Client: A phenylalanine sits on a loop of my target, flagellar FliJ protein from Hyphomicrobiales, beside the helical surface where my 81-residue minibinder lies.

The target: MAASRAEKLARLVRVQRQIERMAEDELSHTLRAQAATEETQAALVDAVGSFDPVHAAMSHQYALRFQRLSARAQQLTGIKAMQERRVLTEKTKADRLDDQAAEATEDEERTADDEALLDLLEISLGARVNGTRPA

The starting binder: MKKLKKLIDKLRRSLATAKTASSASAAYDILDKAEKEIIKLEKDIASGKMGGGSSAKELEYLKEYVRALKTIWQYKRKKIN

The two are predicted to dock like this:
Amino acid sequence: MAASRAEKLARLVRVQRQIERMAEDELSHTLRAQAATEETQAALVDAVGSFDPVHAAMSHQYALRFQRLSARAQQLTGIKAMQERRVLTEKTKADRLDDQAAEATEDEERTADDEALLDLLEISLGARVNGTRPA
Amino acid sequence: MKKLKKLIDKLRRSLATAKTASSASAAYDILDKAEKEIIKLEKDIASGKMGGGSSAKELEYLKEYVRALKTIWQYKRKKIN
Repeated sequence: MAASRAEKLARLVRVQRQIERMAEDELSHTLRAQAATEETQAALVDAVGSFDPVHAAMSHQYALRFQRLSARAQQLTGIKAMQERRVLTEKTKADRLDDQAAEATEDEERTADDEALLDLLEISLGARVNGTRPA
Repeated sequence: MKKLKKLIDKLRRSLATAKTASSASAAYDILDKAEKEIIKLEKDIASGKMGGGSSAKELEYLKEYVRALKTIWQYKRKKIN
């Protein structure tokens, strides 16, 4: 038996919502990586500025690590921007499909209601016609 | 190299304590002086006034350090604003 348009669209909505969720999960992972990078950068700034002269050589190493994390933070900002656009795109696709599925459901309910009303009228007309025929 | 090392020490301390636009500006002044001193030392090594591979290696180490501190200065500027 072939699936109705409403059933086909409902399946597509489920698939598209899964794709949307996957995109949101990727963005969430990126946001956590940004927060971790920021936390480490803040700690390194404090460490670089130590007033202990014995830590001068360590301060250079901390500054170099900070520089590498700064490059990573910049990369993560670009990745986040792409992922934010992807989430919006997939959400928009899912919302459109959801609207189309709702429209298809309404159309099928209206068609079913119209058919039931016509069946009722045929039964009433058939009963009236049959009732006037000599048994 | 002694002057550059003193500027680097001043710079790292200034960056660690900078909390205002004024103190960030002071850190930039030290950074600018350090970068100018690097250019001078590069010319001195290239012209032979300061000799040896040891001096060139040490300058490259200090240049790397200044670049890393510049990255920290840029970060601090963003946080203050």

Consultant: That is target F51, which meets the binder's first helix, while the third helix covers most of the site. All structures and binding effects here come from computation, not experiment. Each variant is compared with the parent, the best design so far.

Client: Categorise Y65Q, A68W and L69K: affinity-enhancing, reducing or neutral? Y65 rests on target S59, H60 and A63, A68 on target A63, L64 and Q67, and L69 grazes target V48 and A63.

Consultant: Predicted to be strongly affinity-reducing, with no reliable pose. Tryptophan may crowd position 68, but the three effects cannot be separated.

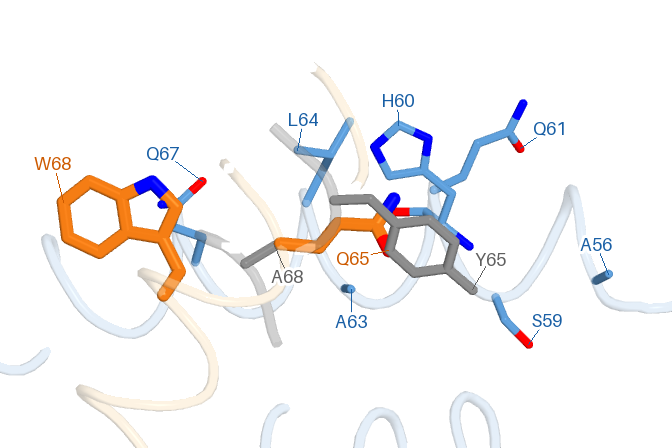
Y65Q and A68W overlaid on the parent's pose near target H60, A63 and L64, with old side chains gray, new ones orange and target residues blue. Only one of the repeated predictions is pictured each time, with dashes for its possible hydrogen bonds; a bond that most other predictions lack is treated as absent in the text.

Client: Should R12Y, R13S and Y75P keep, gain or lose binding? R12 hydrogen-bonds to the backbone of target V48 and S50, and R13 leans on target F51. Y75 hydrogen-bonds to target E38 and covers Q41, V45 and F66.

Consultant: Likely to lose a great deal. No convincing complex emerges, perhaps because proline disrupts the third helix while arginine's hydrogen bonds also go.

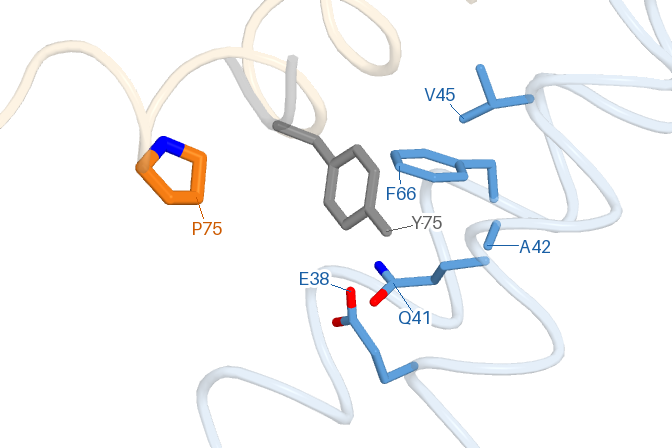
Y75P on the parent's pose, near target E38, V45 and F66.

Client: Are Y61K, I72A and Y75K harmful or helpful? Besides Y75's contacts, Y61 hydrogen-bonds to target H60, and I72 nestles against target V45, V48, A63 and F66.

Consultant: Very harmful, the prediction says, with no dependable placement. Alanine probably leaves that hydrophobic patch unfilled, and lysines replace rings poorly.

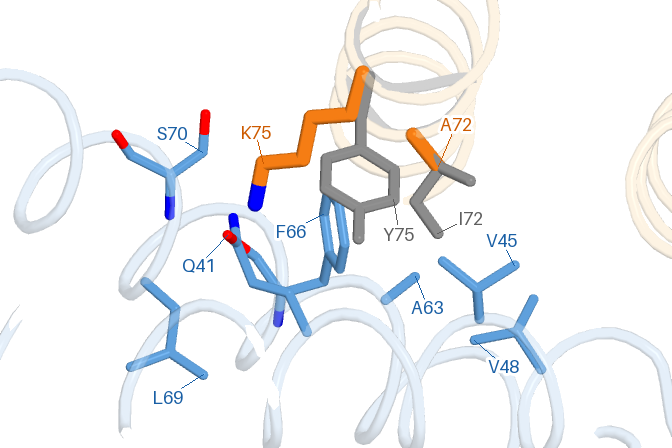
Y75K and I72A on the parent's pose, near target V45, V48 and F66.

Client: Which way does affinity move with A68Y, T71Q and Y75D? T71 touches target F66, between the spots held by A68 and Y75.

Consultant: Sharply downward in the model, and the pose is uncertain. Aspartate could repel target E38, and tyrosine may be too large at 68.

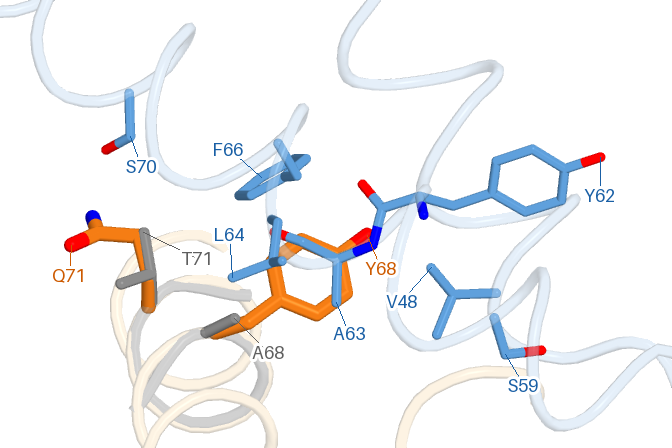
A68Y and T71Q on the parent's pose, near target A63, L64 and F66.

Client: Tell me plainly whether R12Y, Y65N and Y75V help or harm. They replace the backbone-binding arginine and the tyrosines on target A63 and V45.

Consultant: They harm predicted binding badly, leaving no trustworthy arrangement. Weakening three separate contact points together is presumably too much.

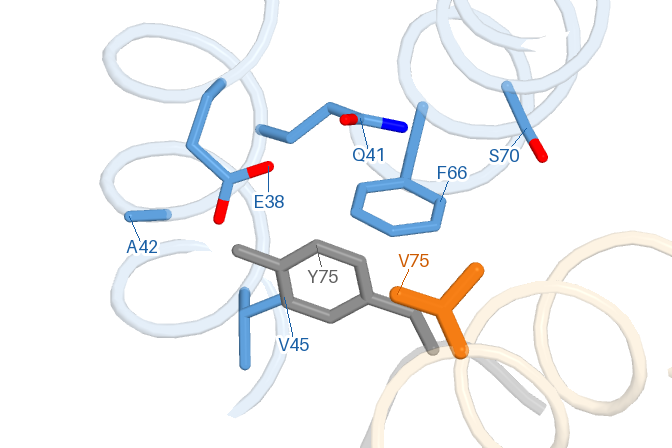
Y75V on the parent's pose, near target E38, V45 and F66.

Client: How would you categorise E64L, L69N and Y75F? Binder E64 lies against target L64, L69 hardly reaches the target, and Y75 bonds to target E38.

Consultant: Strongly affinity-reducing, by prediction, without a credible pose. Phenylalanine lacks the bonding hydroxyl, but asparagine at 69 could equally unsettle the binder's own packing.

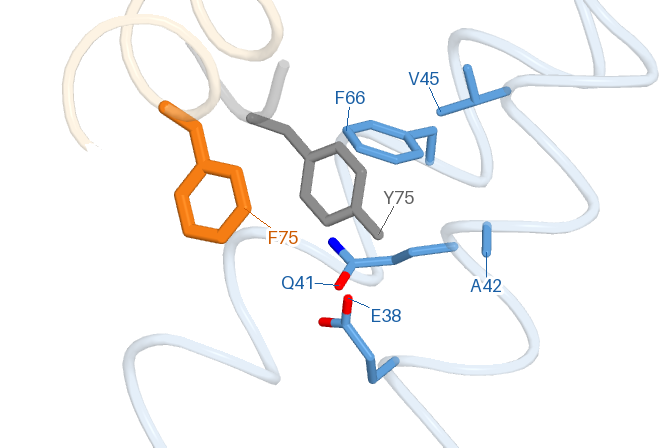
Y75F on the parent's pose, near target E38, Q41 and F66.

Client: Do R67V, A68E and I72K keep, gain or lose binding? Binder R67 brushes target Q67, while A68 and I72 both meet target A63.

Consultant: A heavy loss is expected, and no pose is secure. Burying two charges against largely nonpolar surface is the likely cost.

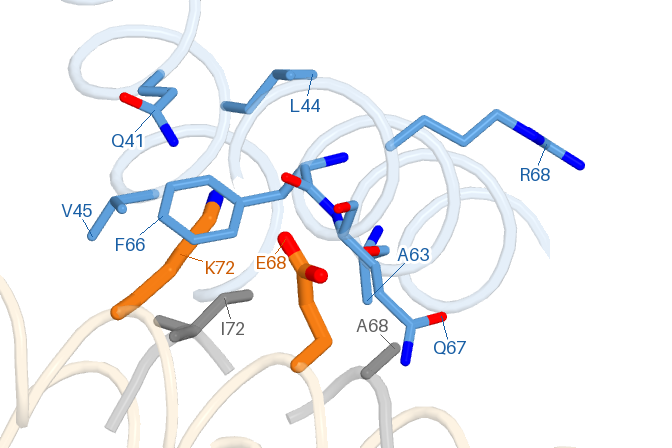
I72K and A68E on the parent's pose, near target V45, A63 and F66.

Client: Are E64D, A68N and L69I harmful or helpful? Binder E64 and A68 share target L64, and L69 skims target V48 and A63.

Consultant: Harmful, apparently, though the predicted complex holds. D64 hydrogen-bonds to target H60, N68 keeps alanine's neighbours, I69 has no steady contact, and binder L15 reaches target V48. Asparagine may fit its tight spot poorly, but nothing isolates it.

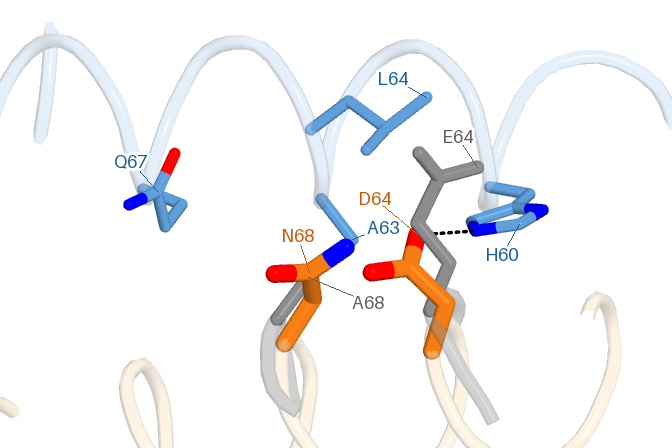
A68N and E64D beside target H60, A63, L64 and Q67.

Client: Which way does affinity move with Y75W alone? The tyrosine bonds to target E38 and lies across Q41, V45 and F66.

Consultant: Upward, in the prediction, so this becomes the parent. Tryptophan touches the same residues and adds target A42, although the E38 hydrogen bond is absent here. The broader ring probably covers the patch more fully.

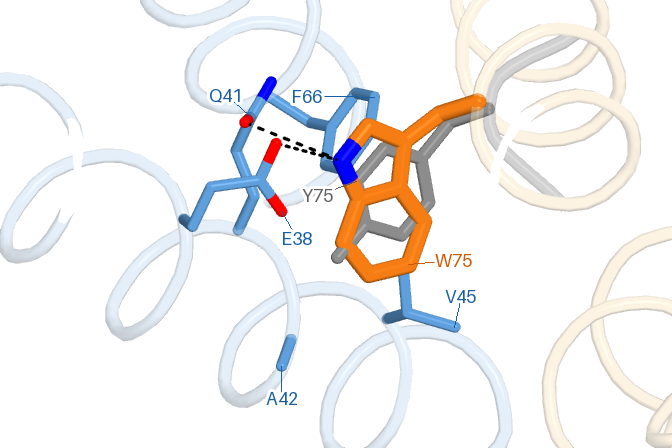
Y75W against target E38, Q41, A42, V45 and F66.

Client: Plainly, do Y65H, T71F and W75I help or harm? Y65 now hydrogen-bonds to target S59, while T71 and W75 share target F66.

Consultant: The model says they harm greatly, and it finds no firm pose. Giving up the broad ring plausibly contributes, though either companion mutation could too.

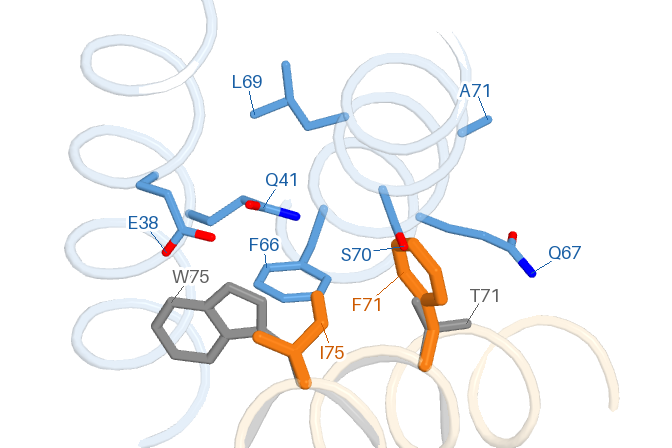
W75I and T71F on the parent's pose, near target Q41, F66 and S70.

Client: Categorise A68L by itself. The alanine faces target A63, L64 and Q67.

Consultant: Severely affinity-reducing, as computed, with no believable complex. Even a hydrophobic replacement fares badly, suggesting that the helices sit too close for a larger side chain. That fits the tryptophan, tyrosine, glutamate and asparagine variants too.

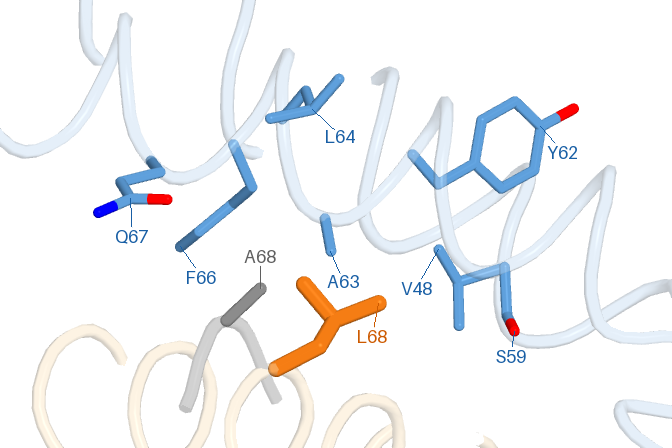
A68L near target A63, L64 and Q67.

Client: Does K76N keep, gain or lose binding? In this parent, the lysine only grazes target V45.

Consultant: Likely to lose much of it, along with any settled pose. So light a contact does not explain that. Asparagine's lower helix propensity is one possibility.

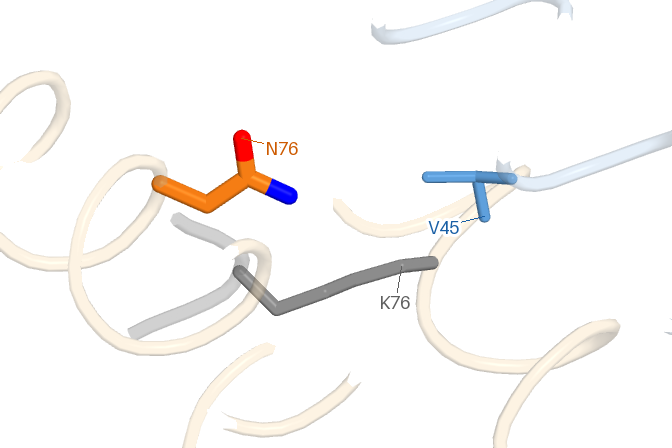
K76N beside target V45.

Client: Are D32K, E64T and Y65F harmful or helpful? D32, on the second helix, has no steady target contact. Binder E64 touches target L64, and Y65 bonds to target S59 while covering H60 and A63.

Consultant: Helpful, the prediction suggests, and all three enter the parent. T64 hydrogen-bonds to target H60. F65 keeps the ring's packing, drops the S59 bond and gains a backbone hydrogen bond with H60, while K32 stays clear of the target. A better hold on H60 may be the reason, but D64 also bonded to it in a poorer variant, so no single mutation earns the credit.

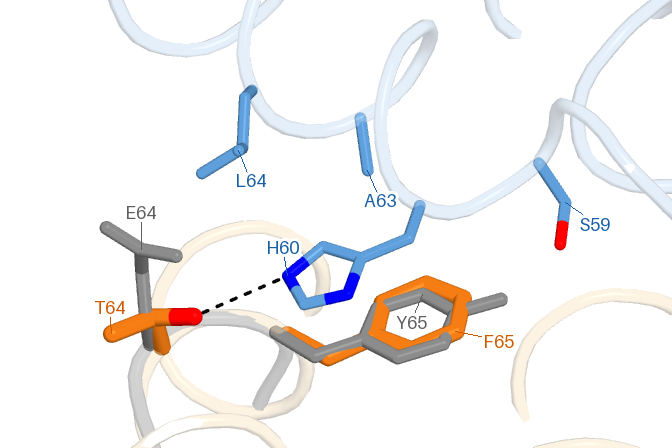
Y65F and E64T beside target S59, H60, A63 and L64.

Client: Where does affinity go with R13F, A21L and I39V? R13 lies on target F51, and the other two have no lasting target contact.

Consultant: Predicted affinity stays about level, so the parent stands. F13 still meets F51, L21 and V39 remain off the interface, and R12 gains a hydrogen bond to target S59. Arginine's long stem may already supply what a ring offers.

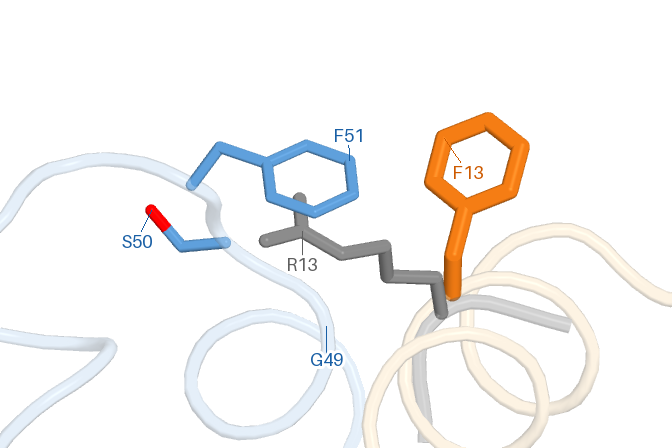
R13F near target G49, S50 and F51.

Client: Do R13M, F65E and R67V help or harm? R13 meets target F51, F65 covers target S59, H60 and A63, and R67 just reaches target Q67.

Consultant: They are expected to harm severely, with no reliable docking. Trading the ring at 65 for a charge is my main suspect, though it is not isolated.

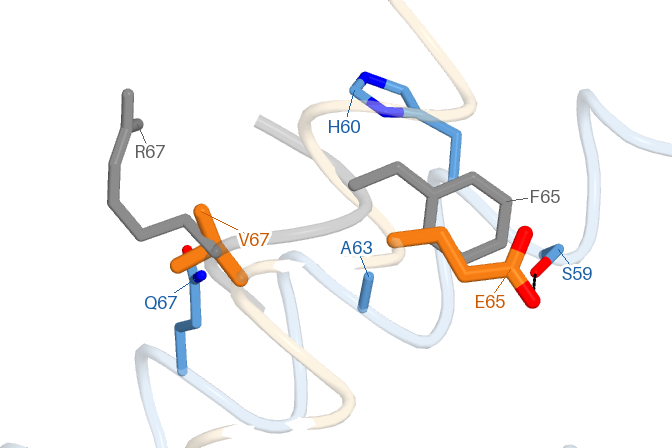
F65E and R67V on the parent's pose, near target H60, A63 and Q67.

Client: Categorise I38V. Binder I38, on the second helix, makes no steady target contact.

Consultant: Roughly affinity-neutral by prediction, and not adopted. Valine makes none either, and the fold presumably tolerates losing one methyl group.

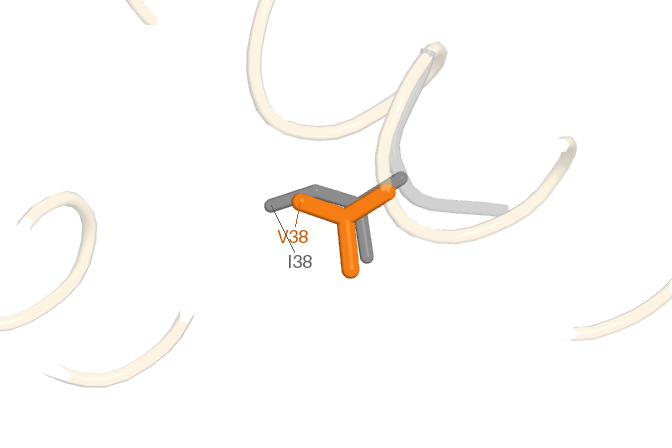
I38V, with no target residue close enough to draw.

Client: Does R13Y keep, gain or lose binding? The arginine's partner is target F51.

Consultant: Likely to keep it, so the parent stays. Y13 rests on F51 and R12 gains a bond to target S59, while binder A16 loses target G49. As with phenylalanine, a ring seems to bring no net advantage.

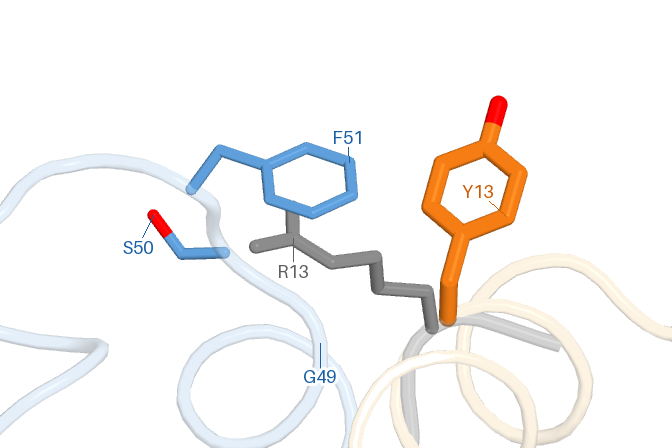
R13Y near target G49, S50 and F51.

Client: Which design comes out best overall?

Consultant: The one carrying D32K, E64T, Y65F and Y75W. Its predicted binding is far better than the start's, and its modelled interface is confident.

Its sequence: MKKLKKLIDKLRRSLATAKTASSASAAYDILKKAEKEIIKLEKDIASGKMGGGSSAKELEYLKTFVRALKTIWQWKRKKIN

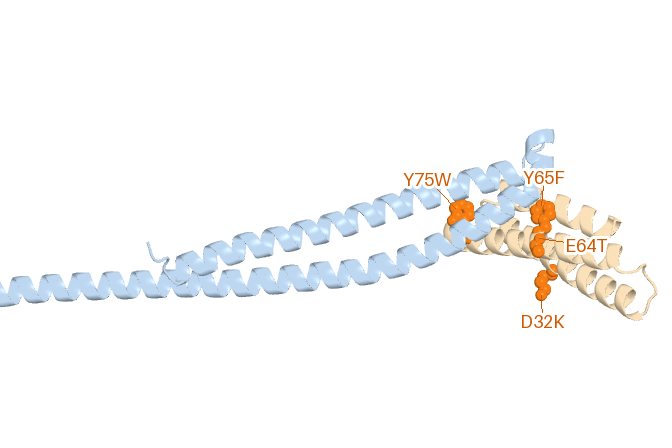
The whole final complex, with the target pale blue, the binder pale orange and side chains that differ from the start as orange spheres.

Client: What does this target want from a binder?

Consultant: The predictions favor a broad aromatic at 75, where tryptophan covers target A42, V45 and F66 and, in the final model, hydrogen-bonds to E38 and Q41. They also favor a small alanine at 68 and retaining K76, all three supported by single mutations.

With less direct evidence, they favor hydrophobic I72 against target V45, V48, A63 and F66, a phenyl ring at 65, and hydrogen-bonding Y61 and T64 at target H60. Binder R12 holds the target backbone at V48 and S50, T71 touches target F66, and K79 forms a salt bridge with target E38. Position 13 accepts arginine or a ring against target F51.

Avoid bulk at 68, and be wary of charges at 65, 68 or 72 and of small, charged or helix-breaking residues at 75, remembering that those warnings come mostly from combined mutations.